The target was a bacterial KTSC domain-containing protein: MEPYKNIDGDSGVSAYEIGTDFIRVQFSSGAIYLYTYTSAGEANIEHMKVLARQGNGLNSFINTNVRKLYERRER

The starting minibinder was: SMSLADLVAAGDEREAFRRLGDAVREAVRRGLLTRREALKFLFATLDEILRDLRRRGKMSGREGNQFAQRFSPFANRVLASLQ

Backbone model:
Amino acid sequence: MEPYKNIDGDSGVSAYEIGTDFIRVQFSSGAIYLYTYTSAGEANIEHMKVLARQGNGLNSFINTNVRKLYERRER
Amino acid sequence: SMSLADLVAAGDEREAFRRLGDAVREAVRRGLLTRREALKFLFATLDEILRDLRRRGKMSGREGNQFAQRFSPFANRVLASLQ
């Protein structure tokens, strides 16, 4: 997984992993969630990839737009 | 002639969205992009605008996050409009 830059220093996201049709997100709690095109929709996944690479706004986006749309919790 | 990033920085976000949407719809209509490629292009363009304006000091992290939040419904509207 890649470390999340957390530019503002207050995000609950610690790491992410990007694939063709998914993003895996690790939170500061240690929880890991898998978000896929199927579970969250293509636009949401591509948006999350942008925010993950930018290092800003991913946690807020998840809570606002995809809160329950993970395919599975992996940890 | 202003880039999309220049339009956004100038407060002409609506024109930036219109121009991008028109270009994507035309490219798909002409067979130059599939729907999946249009999806990827839209979000690659978002990433480019954010990087450019942040590098130039014209957009804070907070402003960039707010812009991205407005971009998402626009991108969904473009994708929904494709044949």
């Amino acid at each position: 997984m890649e470390p999340y830059k957390n530019i503002d220093g207050d995000s609950g996201v610690s790491a992410y992993e990007i694939g063709t049709d998914f993003i895996r997100v690790q939170f500061s709690s240690g929880a890991i969630y898998l978000y896929t095109y199927t579970s969250a929709g293509e636009a949401n996944i591509e948006h999350m990839k942008v925010l993950a690479r930018q290092g800003n706004g991913l946690n807020s986006f998840i809570n606002t737009n995809v809160r329950k749309l993970y395919e599975r919790r992996e940890r | 002639s202003m880039s999309l990033a220049d339009l956004v920085a100038a407060g002409d976000e609506r024109e930036a969205f219109r121009r991008l949407g028109d270009a994507v719809r035309e490219a798909v209509r002409r067979g130059l992009l599939t729907r999946r490629e249009a999806l990827k292009f839209l979000f690659a363009t978002l990433d480019e605008i954010l990087r450019d304006l942040r590098r130039r000091g014209k957009m804070s992290g907070r402003e960039g996050n707010q812009f991205a939040q407005r971009f998402s419904p626009f991108a969904n509207r473009v994708l929904a409009s494709l044949q």

Structures and outcomes alike were computed rather than measured, with each replacement's effect inferred from the predicted interface.

## Trial 1: D47I+A68R

We begin with D47I+A68R in the binder, which came out far behind the start, our first template, in the prediction. Binder D47, on helix 3, had rested against target V50 and hydrogen-bonded to target Q54, while A68, on helix 4, had grazed target H47 and L51. The variant could not be placed reliably. A lost hydrogen bond, a crowded arginine or both may have been responsible.

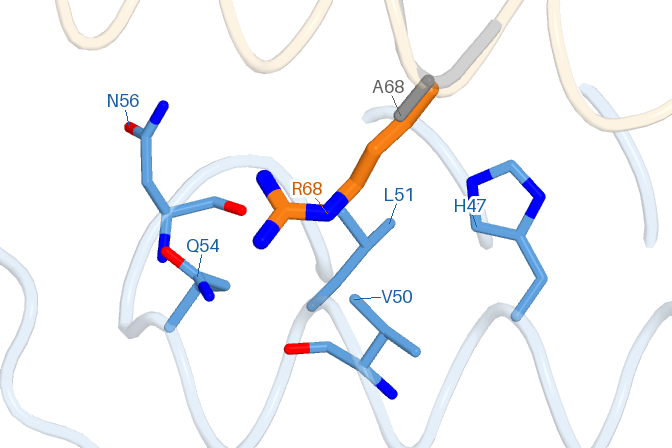
A68R laid onto the template's pose, with the old side chain gray, the new one orange, and target H47, V50, L51, Q54 and N56 blue. In every panel, a dashed line is a polar contact in that particular model; only those that persist from model to model count as bonds in the text.

## Trial 2: F43I+R51K

F43I+R51K made a much poorer predicted binder. Binder F43 had lain across target A43, E46, H47 and V50, whereas R51, further along helix 3, had only brushed target R53 and Q54. No dependable arrangement remained. The ring was the likelier loss, though this pair alone could not establish that.

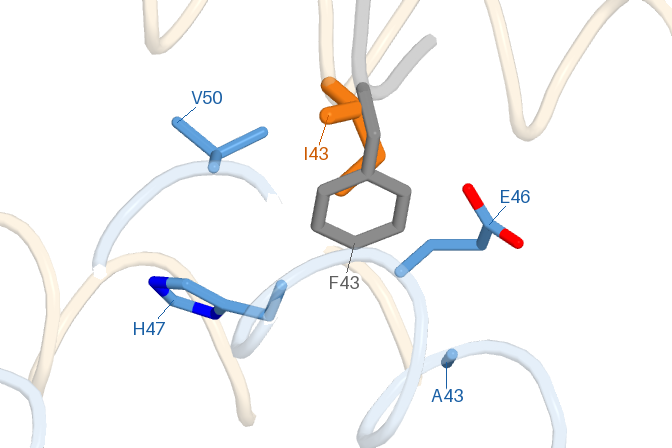
F43I beside target A43, E46, H47 and V50.

## Trial 3: R51K

R51K alone left predicted affinity about the same, and the template stayed. Lysine kept the positive charge and a faint contact with target Q54. That pointed to F43I as the trouble in the previous pair.

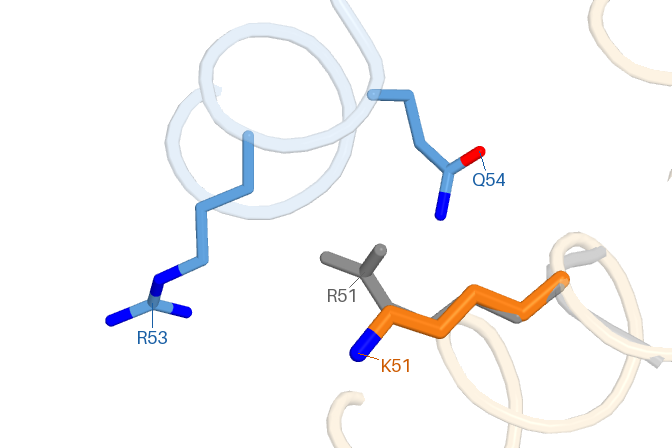
R51K near target R53 and Q54.

## Trial 4: F43Q

With F43Q, predicted affinity decreased sharply. The ring's broad contact with the target helix gave way to an uncertain complex. Neither polar glutamine nor hydrophobic isoleucine had stood in for phenylalanine, suggesting that a flat aromatic face mattered here.

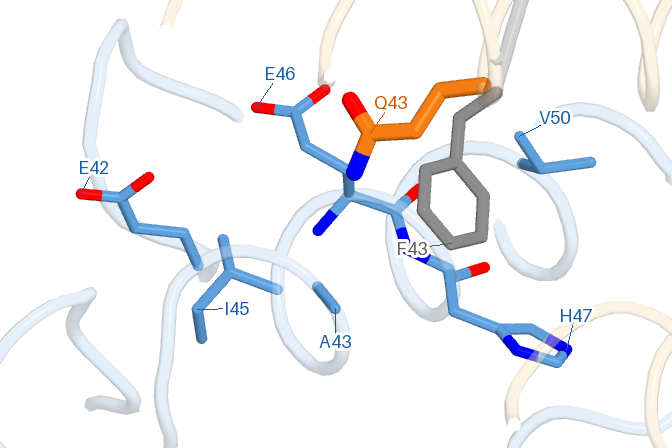
F43Q laid onto the template's pose, with target A43, E46, H47 and V50.

## Trial 5: R36H+A68V

R36H+A68V came out well behind in the prediction. At binder position 36, on helix 3, histidine still leaned on target Y37 but lost arginine's salt bridge to target E42. Binder V68 pressed on target H47 and L51, which alanine had hardly reached. Notice that added contact did not rescue the pair, and either replacement could have been costly.

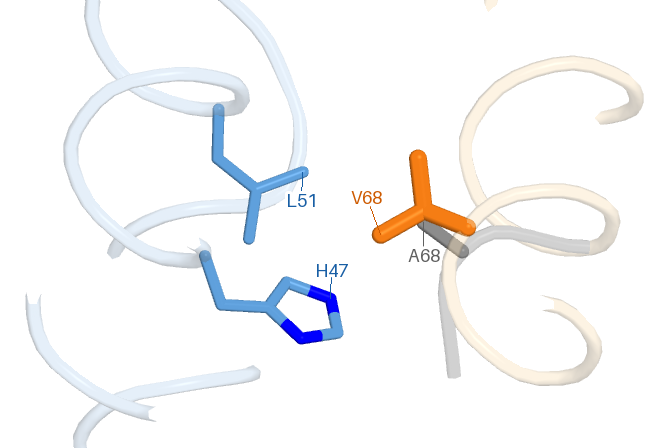
A68V facing target H47 and L51.

## Trial 6: D47P

D47P was a far poorer predicted binder. Where aspartate had engaged target V50 and Q54, there was now no trustworthy placement. Proline could not supply that side-chain hydrogen bond to Q54, and, lacking a backbone amide hydrogen, it probably disturbed binder helix 3 too.

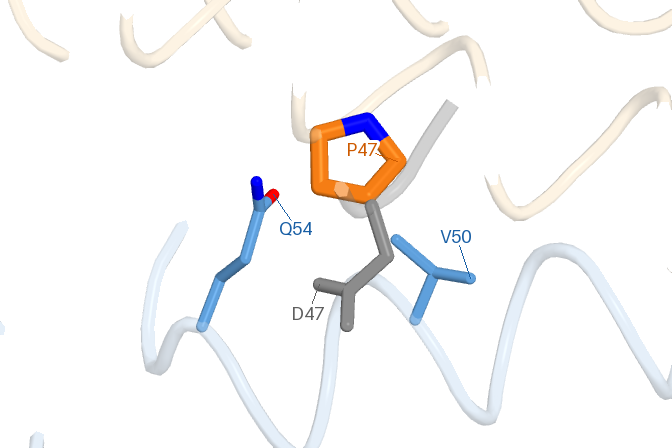
D47P next to target V50 and Q54.

## Trial 7: K40R

With K40R, predicted affinity increased, and this variant became the template. The lysine on binder helix 3 had formed a salt bridge with target E46, but sat near the like charge of target K49. Arginine kept the bridge, shed that close approach and hydrogen-bonded to target Y37. Its broad guanidinium group plausibly let it serve both partners at once.

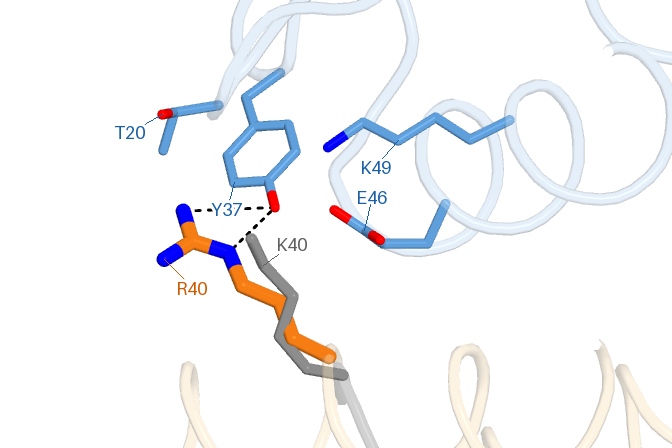
K40R among target T20, Y37, E46 and K49.

## Trial 8: F43Y

F43Y came out ahead in the prediction and joined K40R in the template. Tyrosine still covered target E46, H47 and V50, though no longer A43. Elsewhere, binder R40 settled against target E46, and binder R35 lost a salt bridge to target E42. The result fitted a preference for an aromatic ring, but the contacts did not clearly explain why the hydroxyl helped.

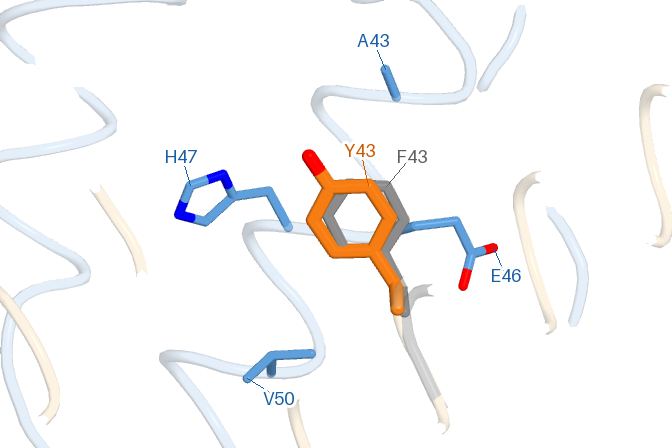
F43Y with target A43, E46, H47 and V50.

## Trial 9: R36F+L50I

R36F+L50I brought a large decrease in predicted affinity. Binder F36 stayed against target Y37, and I50, like the leucine before it, against target Q54. But the salt bridge from position 36 to target E42 vanished, and binder R40 let go of Y37, although binder R35 regained its bridge to E42. Disruption of this polar cluster seemed the likelier cause, with L50I not excluded.

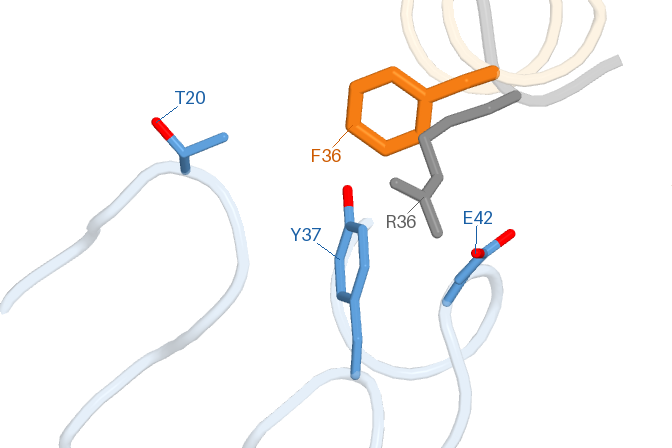
R36F near target T20, Y37 and E42.

## Trial 10: R51T+N65T

R51T+N65T gave a better predicted binder, and both replacements entered the template. The old residues had only skimmed the target. Now binder T51 hydrogen-bonded to target Q54, as did the backbone of binder D47. On helix 4, T65 hydrogen-bonded to both the side chain and backbone of N56, in a target loop. Short hydroxyl side chains apparently suited this polar edge, though neither could be credited alone.

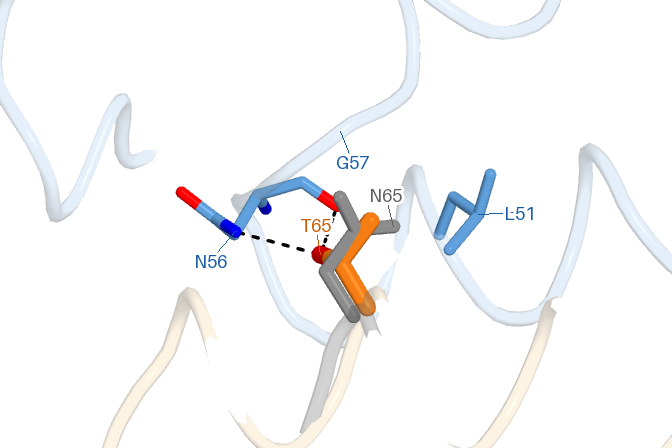
N65T beside target L51, N56 and G57.

## Trial 11: Q69P

Q69P fell far behind the new template in the prediction. Glutamine and proline both made only glancing contact with target H47, so look along binder helix 4 instead: T65 lost its hydrogen bond to the backbone of target N56, while S72 gained one to H47. Proline probably distorted the helix and shifted its neighbours.

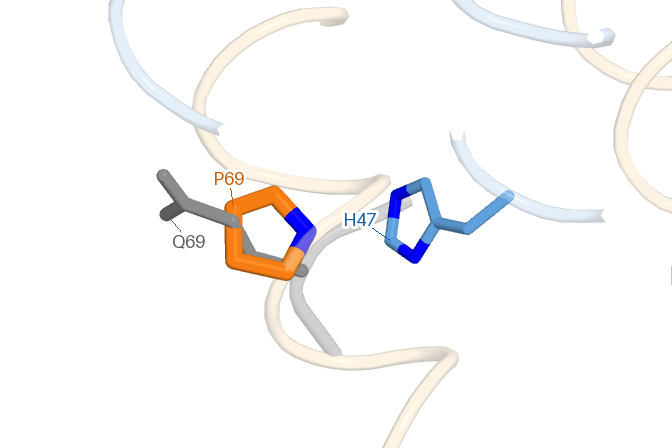
Q69P opposite target H47.

## Trial 12: R62S

R62S came out level in the prediction and was not kept. Long arginine and short serine alike scarcely reached target N56 from binder helix 4, so there was presumably little to lose.

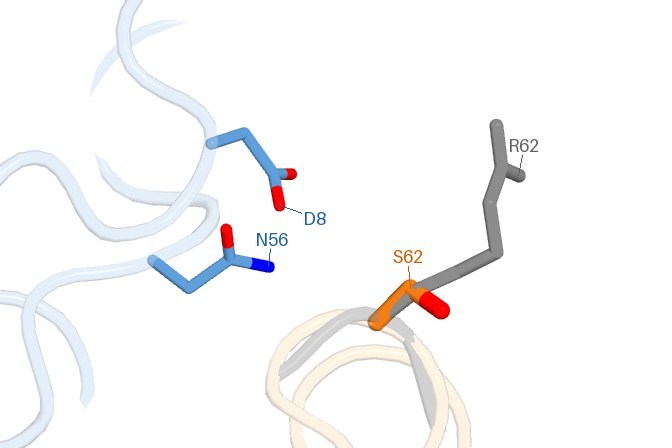
R62S near target D8 and N56.

## Trial 13: L50E+A68L

For L50E+A68L, predicted affinity decreased steeply. Binder E50 still met target Q54, and L68 now pressed against target H47, V50 and L51. Binder L46 lost its contact with V50, while binder R54 gained packing and hydrogen bonds with Q54. The bulkier leucine may have wedged the helices apart, but the new negative charge could also have contributed.

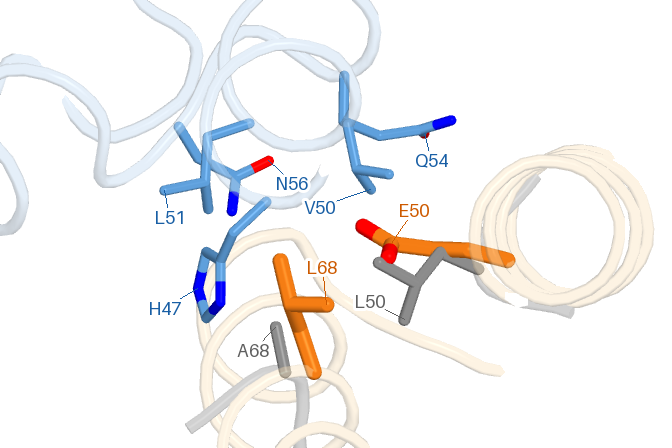
L50E+A68L with target H47, V50, L51, Q54 and N56.

## Trial 14: Y43Q

Y43Q produced a much poorer predicted binder. Tyrosine had spanned target E46, H47 and V50, and with glutamine the binder found no convincing position. Even with the hydrogen bonds acquired since the start, the interface appeared to depend on this ring.

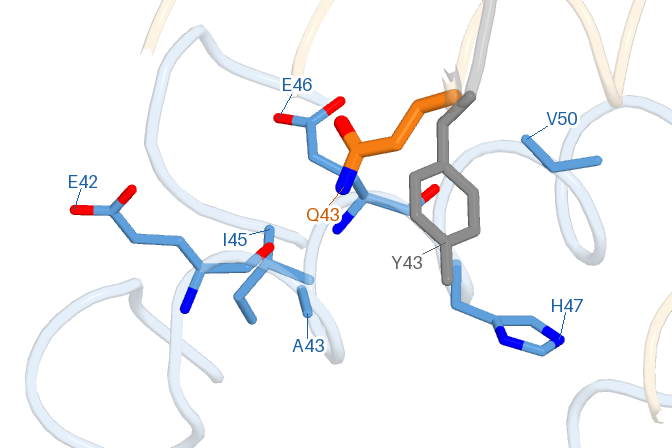
Y43Q laid onto the template's pose, beside target A43, E46, H47 and V50.

## Trial 15: R40Q+L50M

After R40Q+L50M, predicted affinity was essentially unchanged, so the template stood. Binder Q40 lost the salt bridge to target E46 but still touched it, and kept the hydrogen bond to target Y37. Binder M50 reached target V50 as well as Q54. Perhaps the bond to Y37 mattered more than the charge, or perhaps methionine offset a loss.

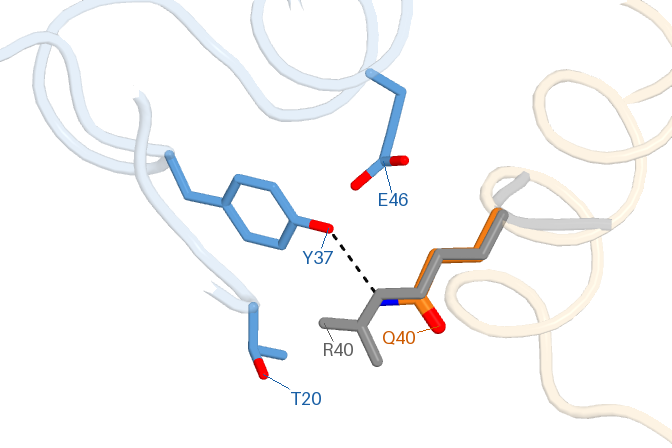
R40Q among target T20, Y37 and E46.

## Trial 16: G61A+T65L

G61A+T65L was a comparable predicted binder and was not carried forward. On binder helix 4, A61 preserved glycine's backbone hydrogen bond to target N56 and added contact with target I7. Binder L65 gave up threonine's hydrogen bonds to N56 and lay against target G57. Either new packing compensated, or those bonds had contributed little.

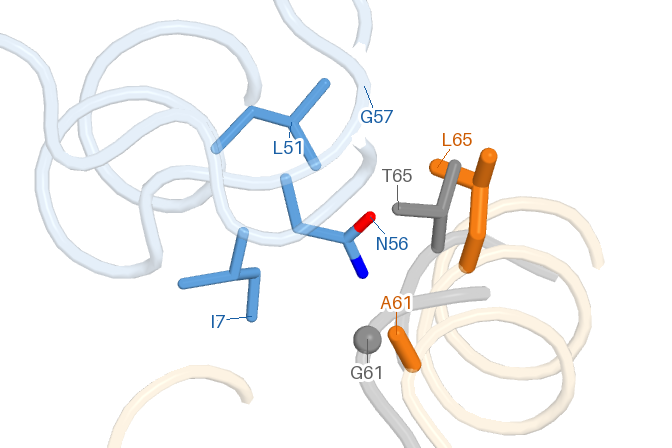
G61A+T65L alongside target I7, L51, N56 and G57.

## Trial 17: V28A+S72A

V28A+S72A roughly tied with the template in the prediction, and neither replacement was retained. Binder position 28, on helix 2, had no lasting contact with the target before or after, and position 72 merely grazed target H47 either way. Both apparently lay outside the working interface.

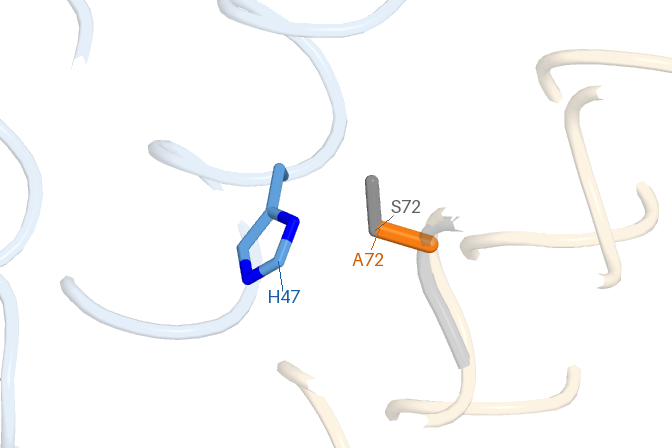
S72A near target H47.

## Trial 18: L50N

L50N made little difference to predicted affinity, leaving the template in place. Asparagine rested on target Q54 as leucine had, and binder A68 made firmer contact with target H47. So position 50 did not seem to need a hydrophobic residue. That cast more suspicion on R36F and A68L in the earlier pairs, without clearing isoleucine or glutamate.

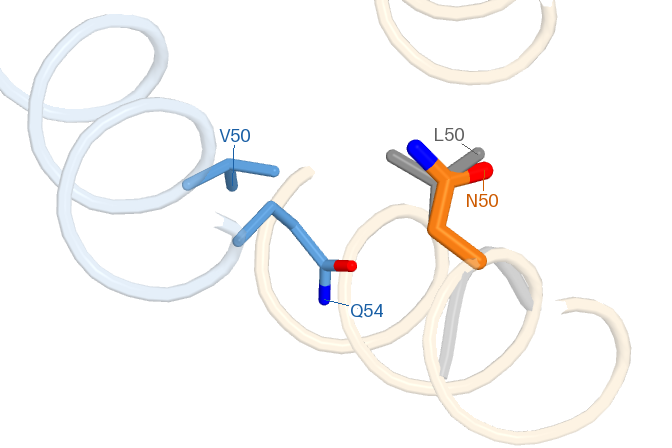
L50N beside target V50 and Q54.

## Trial 19: L39Y+Y43Q

L39Y+Y43Q came out far behind in the prediction. Binder L39 had nestled against target E42, A43 and E46, one helical turn from binder Y43, and the variant had no reliable placement. Because Y43Q alone had done the same, we learned little about tyrosine at position 39.

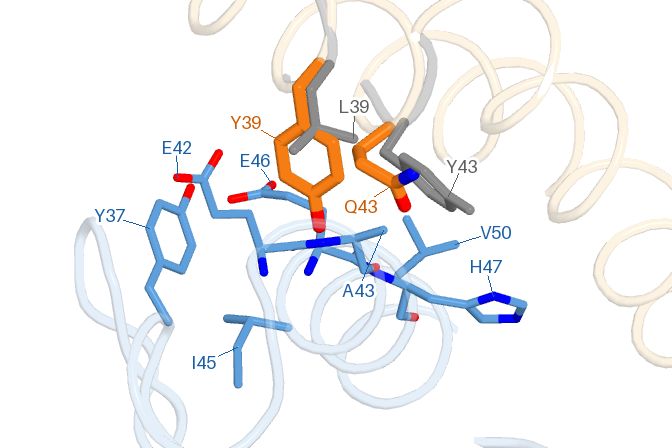
L39Y+Y43Q laid onto the template's pose, with target Y37, E42, A43, E46, H47 and V50.

## What the predictions favored

The best design came from trial 10. It carried K40R+F43Y+R51T+N65T and was a far better predicted binder than the start.

Its sequence was: SMSLADLVAAGDEREAFRRLGDAVREAVRRGLLTRREALRFLYATLDEILTDLRRRGKMSGREGTQFAQRFSPFANRVLASLQ

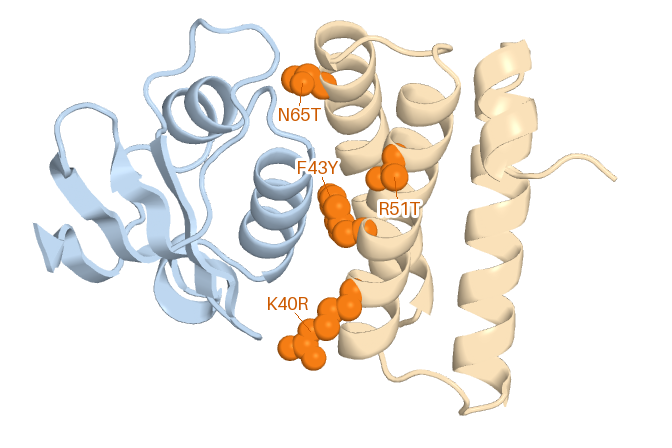
The whole complex, with the target pale blue, the binder pale orange and the side chains differing from the start as orange spheres.

So what did this target want? Above all, the predictions favored an aromatic ring at binder position 43, tyrosine over phenylalanine, lying across target E46, H47 and V50. Binder L39 and L46 packed on either side, though neither was tested alone. Toward target Y37, E42 and E46, they favored arginine at binder position 36 and a residue at 40 that could hydrogen-bond to Y37: arginine, or glutamine when accompanied by L50M.

At the other end, they favored compact polar residues, with binder D47 and T51 meeting target Q54, and binder T65 and the backbone of G61 meeting target N56. The threonines were only shown to help together, and alanine at 61 with leucine at 65 served about as well. Binder positions 28, 50, 62 and 72 each tolerated some change.

The predictions argued against removing the ring at 43 and against proline within either contacting helix. More tentatively, because these replacements always came in pairs, they disfavored giving up the salt bridge at binder position 36 or putting anything larger than alanine at 68.